# Fitting a nanobody to an MmcQ/YjbR family protein

The surface the nanobody covers spans strands, loops and part of a helix, mixing aromatic side chains with positively charged ones. It belongs to the target, an MmcQ/YjbR family DNA-binding protein from Chromobacteriaceae.

Target sequence: MPLPAALFDEMLDHARALPGAEFDVKWGGTRVVSIGGKMFLVCGEAGISYKVADDDFLALSGLPGVRPAPYLARARWVQVVSLEALAPDDIRRGIERSRQLVLSKLPKAQRQAWS

Starting nanobody: EVQLQASGGGLVQAGGSLRLSCAASGSISSDDIVAWYRQSPGKERELVAKSAFGELTYADSVKGRFTISNDAAKNTVDLQMNSLKPEDTAVYYCNADLVKMTGGLLEVEEVWGQGTQVTVSS

Predicted starting complex, target first:
Amino acid sequence: MPLPAALFDEMLDHARALPGAEFDVKWGGTRVVSIGGKMFLVCGEAGISYKVADDDFLALSGLPGVRPAPYLARARWVQVVSLEALAPDDIRRGIERSRQLVLSKLPKAQRQAWS
Amino acid sequence: EVQLQASGGGLVQAGGSLRLSCAASGSISSDDIVAWYRQSPGKERELVAKSAFGELTYADSVKGRFTISNDAAKNTVDLQMNSLKPEDTAVYYCNADLVKMTGGLLEVEEVWGQGTQVTVSS
């Protein structure tokens, strides 16, 4: 079951409201949210992708409706393709954690601007 | 640091074929997104073909006639153009969105090549 179209807009609105969020459209139509120039959310036609903790990657990737993000798995990204295991609030929290993970690896000056 | 160079344009009669090449100064991987655009005089630049996320997308006007492909040996992304029509006359540009990983983090760098003229005579 594909994700509802409205869900993509809801998650993008959520991510864009987070401190330091930078919205862009890349790849001829794919919506991306970054902090400090580094991505933490990708909304493509196939699903919603975000970074997860190293320790969580295998467990989350194994959930129904979640997979290693194509092309981004080396950076420990997952892609949600259905709501079988994760509810919308789970995805919102995942996006928030993704932003925190990315922020924590930015240079100190950038981290201080949005902590 | 990655630069793109488009080549292979020229003059061809209607019904003919051309192969455009987009050469990159650095490696292009399956994780990168590459597209061909074209622009006719007095019109906006339009997407012709895109290779993204394992999927190929074509403008309706070129479906079945144009094919985008990767040539790993030459480090190019090519556009094979068959059954050319006068309406295909334009400057063709290649574009890439390069996914870069630094310290476990991802960013996208957009790069454009210089255009190559394609002219299709009736």

All structures and binding effects here are a model's best guesses, not measurements. Numbering is sequential along each chain, and residues are the nanobody's unless marked as the target's. Each candidate is built from the current lead, the best design so far, and compared with it.

## 1. Position 97

Q: With tyrosine in place of Asp97, is the nanobody a weaker or stronger predicted partner?

A: Weaker, it appears. Asp97 in CDR3 rests against target Trp27 and hydrogen-bonds to its backbone. Tyrosine leaves no reliable pose, perhaps because its ring is too bulky for that role.

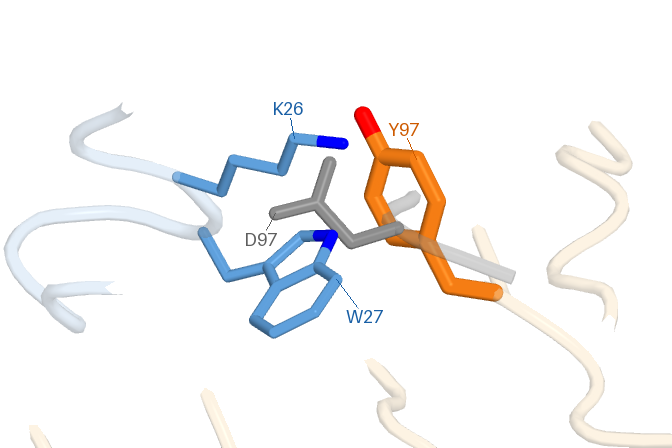
Tyrosine (orange) in place of Asp97 (gray), with target Lys26 and Trp27 (blue). Throughout, dashed lines are the polar contacts of just the one model drawn; the description keeps to bonds found in a majority of the models.

## 2. Positions 53 and 55

Q: Do tyrosine in place of Phe53 and leucine in place of Glu55 strengthen predicted binding?

A: No, it weakens. In CDR2, Phe53 touches target Trp27, Thr30 and Tyr71, while Glu55 sits near the like-charged target Glu45. Removing that repulsion sounds helpful, but the pose becomes uncertain, and either substitution could be responsible.

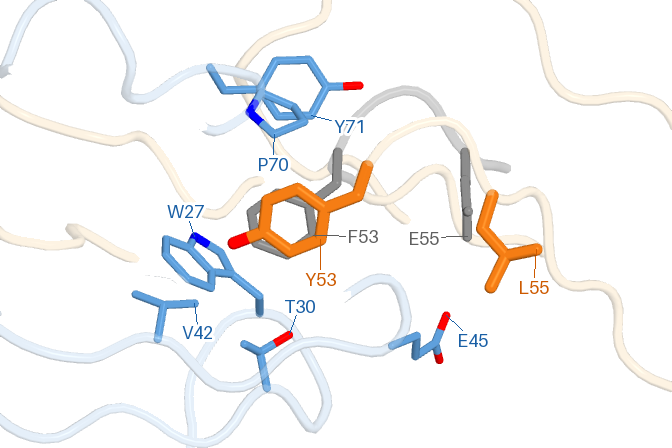
Tyrosine at 53 and leucine at 55, with target Trp27, Thr30, Glu45 and Tyr71.

## 3. Positions 33 and 106

Q: Where do arginine in place of Ile33 and alanine in place of Leu106 put this candidate?

A: On par with the current lead, as predicted. Arg33 in CDR1 still touches target Trp27 and adds a hydrogen bond to its backbone. Ala106 in CDR3 keeps the backbone bond to target Met39 but loses leucine's packing against target Met39, Leu72, Ala75 and Trp77. Gains and losses may cancel.

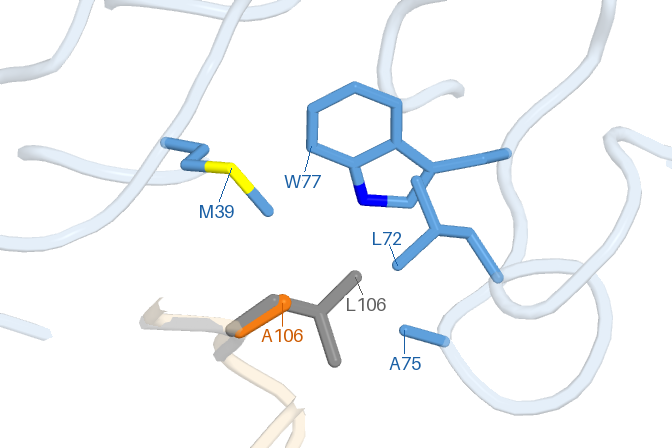
Alanine at 106, with target Met39, Leu72, Ala75 and Trp77.

## 4. Positions 97 and 106

Q: After tyrosine in place of Asp97 and phenylalanine in place of Leu106, is the nanobody expected to attach better?

A: No, less well, and without a dependable pose. Tyr97 already does this alone, so we learn little about whether phenylalanine fits leucine's hydrophobic pocket.

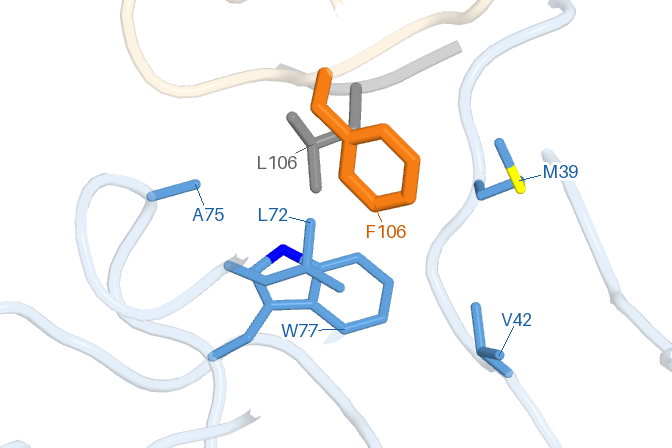
Phenylalanine at 106, with target Met39, Leu72, Ala75 and Trp77.

## 5. Position 107

Q: Would serine in place of Glu107 loosen the modelled grip?

A: No, it would tighten, and this becomes the current lead. Glu107 in CDR3 forms a salt bridge with target Lys38, whereas serine only grazes target Gly37 and Lys38. Asp31's salt bridge to target Arg74 also goes. These losses do not explain the gain; a small, neutral side chain may simply fit more easily.

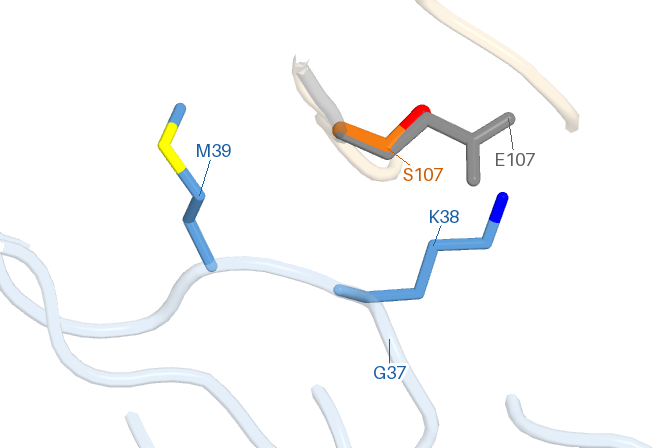
Serine at 107, with target Gly37, Lys38 and Met39.

## 6. Positions 57 and 107

Q: Do serine in place of Thr57 and methionine in place of Ser107 make a weaker or stronger predicted partner?

A: Weaker. In the current lead, Thr57 of CDR2 hydrogen-bonds to target Glu45, and serine drops that bond. Met107 leans on target Lys38, while Leu47 leaves target Gly28. Either the lost contacts or the added bulk could matter.

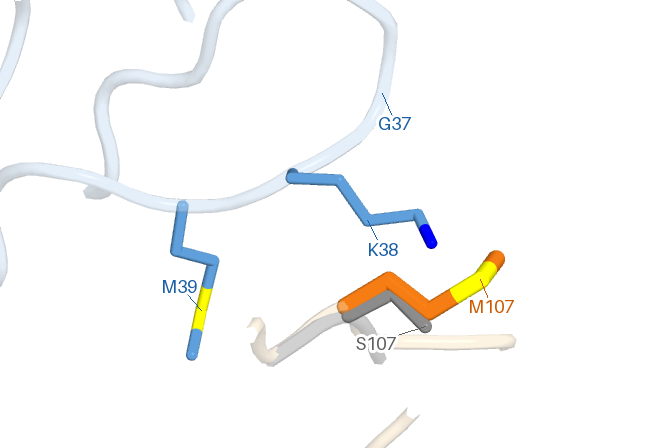
Methionine at 107, with target Gly37, Lys38 and Met39.

## 7. Positions 33 and 103

Q: Do methionine in place of Ile33 and aspartate in place of Gly103 strengthen predicted binding?

A: Yes, and both carry forward. Met33 keeps isoleucine's contact with target Trp27. In CDR3, Gly103 only brushes target Lys105, whereas Asp103 makes a backbone hydrogen bond to it and brings a complementary charge. Asp31 and Lys50 gain bonds to target Trp27 and Gly28 respectively, and the bridge to target Arg74 returns, though some packing is lost. The credit cannot be divided.

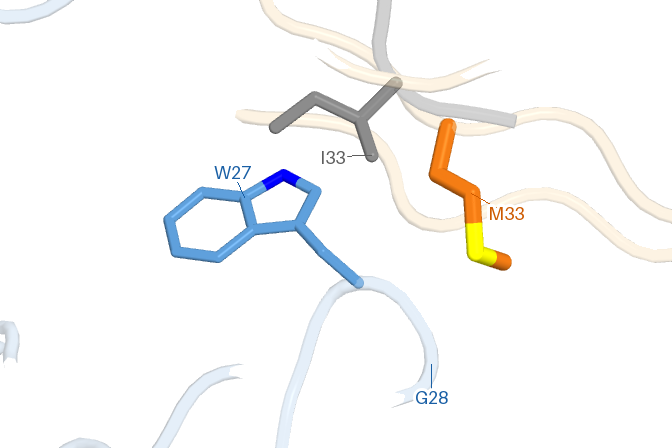
Methionine at 33, with target Trp27 and Gly28.

## 8. Positions 53 and 97

Q: Where does a candidate with isoleucine in place of Phe53 and arginine in place of Asp97 land?

A: Far below the current lead in the prediction, with no trustworthy pose. Both original residues touch target Trp27. Arginine also puts a long, positive side chain near target Lys26, a plausible but unisolated cause.

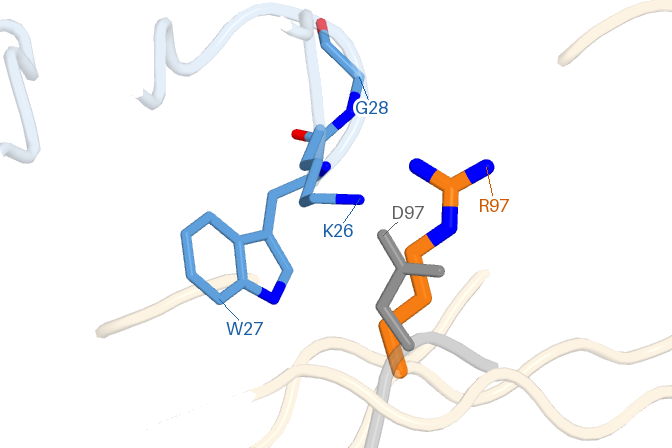
Arginine at 97, with target Lys26, Trp27 and Gly28.

## 9. Positions 104 and 108

Q: With alanine in place of Gly104 and threonine in place of Val108, is attachment expected to improve?

A: No, it worsens. Both CDR3 positions keep their contacts: 104 with target Lys51, and 108 with target Lys26, Trp27 and Met39. Threonine even adds a hydrogen bond to that Lys26. However, Asp31 and Asp103 lose backbone bonds and Leu105 leaves target Lys51, suggesting the loop sits less comfortably.

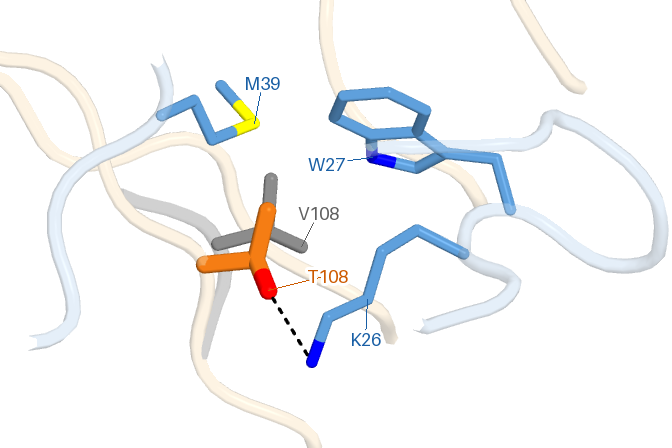
Threonine at 108, with target Lys26, Trp27 and Met39.

## 10. Positions 53 and 107

Q: Would isoleucine in place of Phe53 and aspartate in place of Ser107 loosen the modelled grip?

A: Yes. Ile53 still reaches target Trp27 and Tyr71, though without a ring to lay against them. Asp107 restores the salt bridge to target Lys38, while Leu105 loses target Lys51. Again, that bridge accompanies the poorer design.

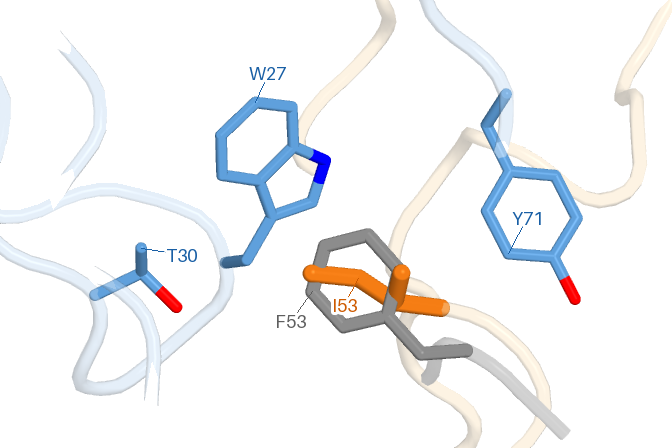
Isoleucine at 53, with target Trp27, Thr30 and Tyr71.

## 11. Positions 31 and 110

Q: Do glycine in place of Asp31 and serine in place of Glu110 make a weaker or stronger predicted partner?

A: Stronger, giving a new current lead. Gly31 in CDR1 keeps the backbone bond to target Trp27 but gives up packing on target Tyr71 and the bridge to target Arg74. Neither residue at 110 in CDR3 has a lasting target contact. The contacts leave this gain unexplained.

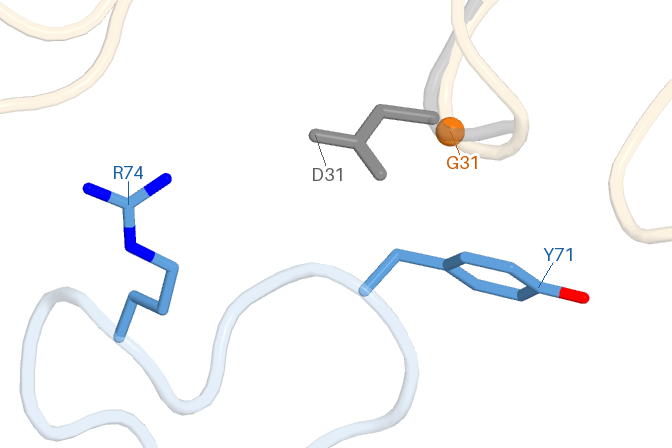
Glycine at 31, with target Tyr71 and Arg74.

## 12. Position 52

Q: Does phenylalanine in place of Ala52 strengthen predicted binding?

A: No, it weakens. Ala52 in CDR2 has no stable contact. The new ring reaches target Trp27, but Phe53 loses it, so the neighbours seem to compete for one surface.

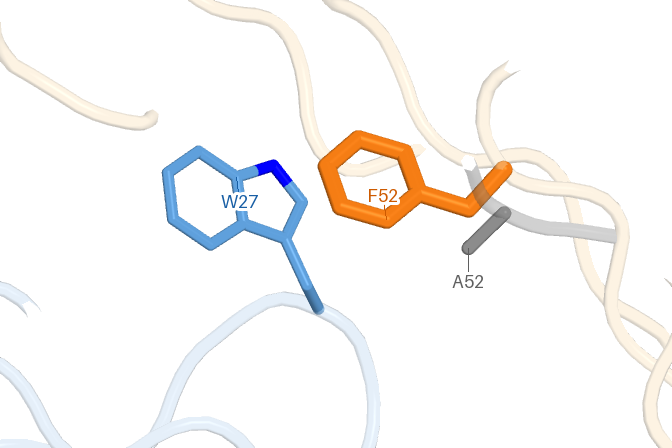
Phenylalanine at 52, with target Trp27.

## 13. Positions 52 and 106

Q: Where do phenylalanine in place of Ala52 and alanine in place of Leu106 leave this candidate?

A: Below the current lead, by prediction. Phe52 again takes target Trp27 from Phe53, and Ala106 vacates the pocket, although Met101 picks up target Leu72. Since Phe52 is unfavorable alone, alanine's share is unclear.

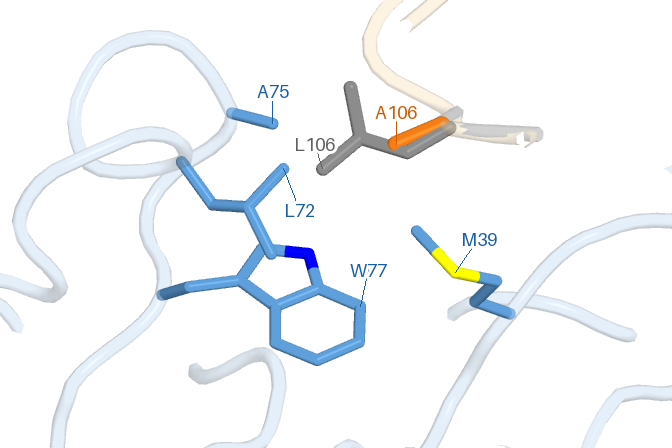
Alanine at 106, with target Met39, Leu72, Ala75 and Trp77.

## 14. Positions 99 and 101

Q: After leucine in place of Val99 and isoleucine in place of Met101, should the modelled nanobody attach better?

A: No, about as before, so neither is kept. In CDR3, the longer Leu99 retains target Trp27 and adds target Leu72. Ile101 largely gives up methionine's packing on target Arg74 and Ala75, possibly an even trade.

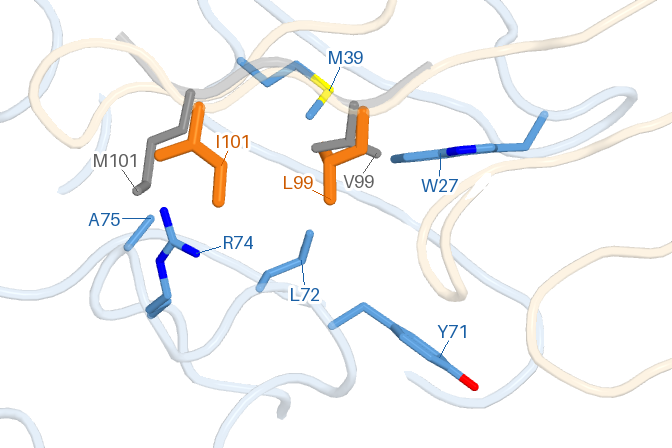
Leucine at 99 and isoleucine at 101, with target Trp27, Leu72, Arg74 and Ala75.

## 15. Positions 102 and 107

Q: Would aspartate in place of Thr102 and threonine in place of Ser107 loosen the predicted grip?

A: No, it stays about the same, and the current lead stands. Position 102 in CDR3 merely skims target Lys38 either way. Thr107 packs against that lysine while remaining small and neutral, which seems acceptable.

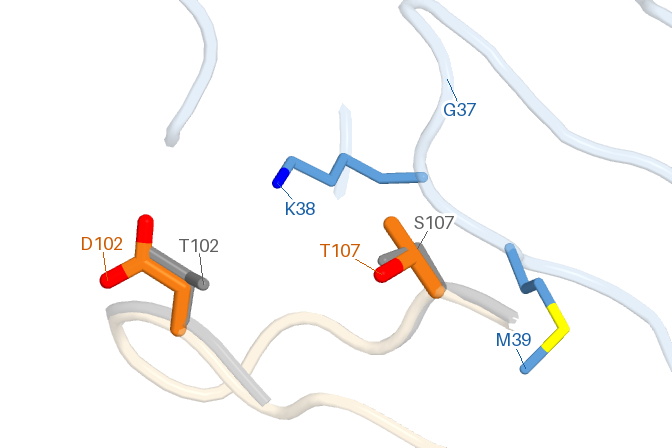
Aspartate at 102 and threonine at 107, with target Gly37, Lys38 and Met39.

## 16. Positions 101 and 102

Q: Do isoleucine in place of Met101 and aspartate in place of Thr102 make a weaker or stronger predicted partner?

A: Apparently neither, so both are dropped. Here isoleucine preserves the packing on target Arg74 and Ala75, and Asp102 stays peripheral. As in the previous two candidates, Leu105 loses target Lys51 without evident cost.

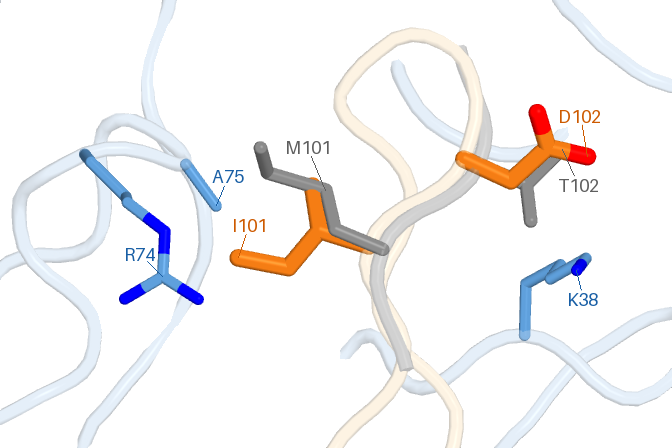
Isoleucine at 101 and aspartate at 102, with target Lys38, Arg74 and Ala75.

## 17. Positions 97 and 102

Q: Do leucine in place of Asp97 and valine in place of Thr102 strengthen predicted binding?

A: No, it gets much weaker. Leucine touches target Trp27, but its side chain cannot hydrogen-bond, and Val102 makes no consistent contact. The pose shifts, pulling Phe53 off target Trp27 and Tyr71. Alongside the other substitutions at 97, this suggests aspartate anchors the arrangement.

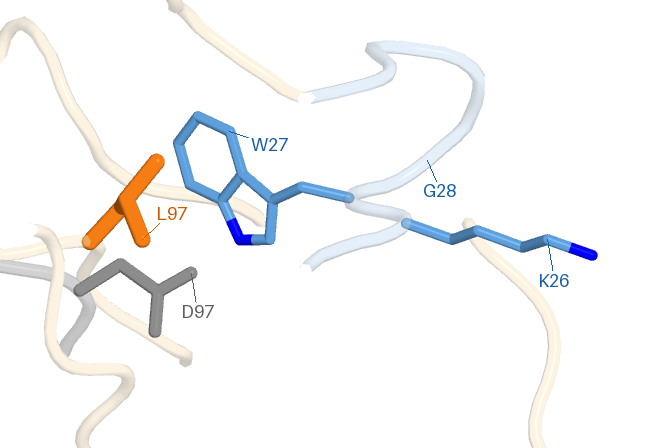
Leucine at 97, with target Lys26, Trp27 and Gly28.

## 18. Positions 53 and 108

Q: Where does a candidate with isoleucine in place of Phe53 and glycine in place of Val108 land?

A: Far below the current lead, as computed. Ile53 retains only target Tyr71. Gly108 loses valine's packing on target Lys26, Trp27 and Met39, and its backbone bond to that lysine. Uncovering target Trp27 at two positions probably explains much of the drop.

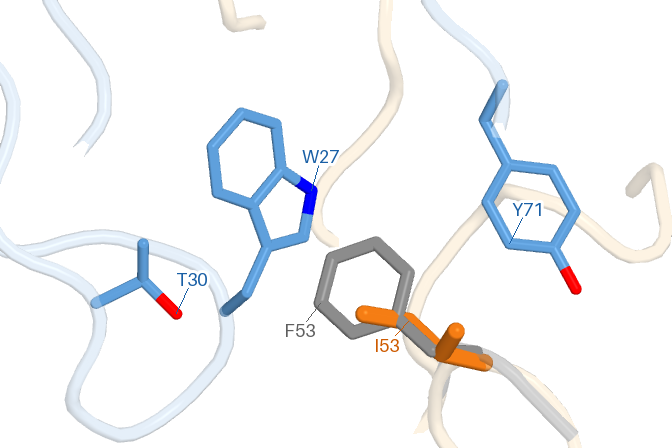
Isoleucine at 53, with target Trp27, Thr30 and Tyr71.

## What the predictions favor

The best design is candidate 11, carrying Gly31, Met33, Asp103, Ser107 and Ser110. It is predicted to bind far better than the start, with a confidently modelled interface.

Final nanobody: EVQLQASGGGLVQAGGSLRLSCAASGSISSGDMVAWYRQSPGKERELVAKSAFGELTYADSVKGRFTISNDAAKNTVDLQMNSLKPEDTAVYYCNADLVKMTDGLLSVESVWGQGTQVTVSS

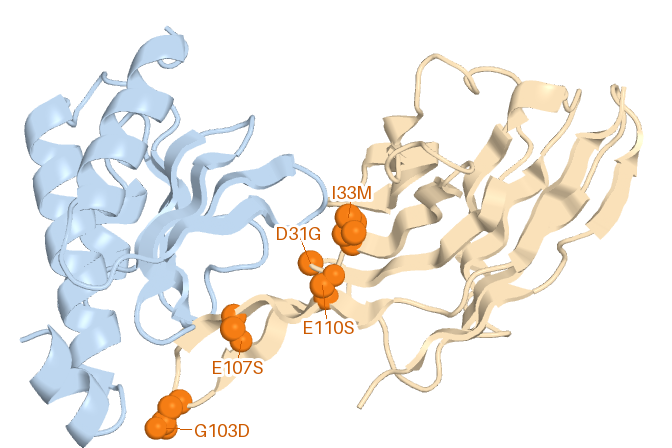
The final complex, with the target pale blue, the nanobody pale orange and the changed side chains as orange spheres.

Above all, the predictions favor surrounding target Trp27. Met33, Phe53, Val99 and Val108 supply hydrophobic packing, while Gly31, Lys50 and Asp97 supply hydrogen bonds. Aspartate at 97, phenylalanine at 53 and valine at 108 look worth keeping: every candidate changing them fares worse, though mostly with a second substitution.

CDR3 carries much of the remaining interface. Asp103 and Gly104 make backbone bonds to target Lys105 and Lys51, Leu105 lies against target lysines and Val102, and Leu106 pairs with the backbone of target Met39. Its pocket suits leucine, although alanine is tolerated alongside Arg33. Position 107 favors a small, neutral side chain, and 99, 101 and 102 allow some variation.

The predictions discourage bulk at 52 or 97, and adding an acid at 107 merely to pair with target Lys38.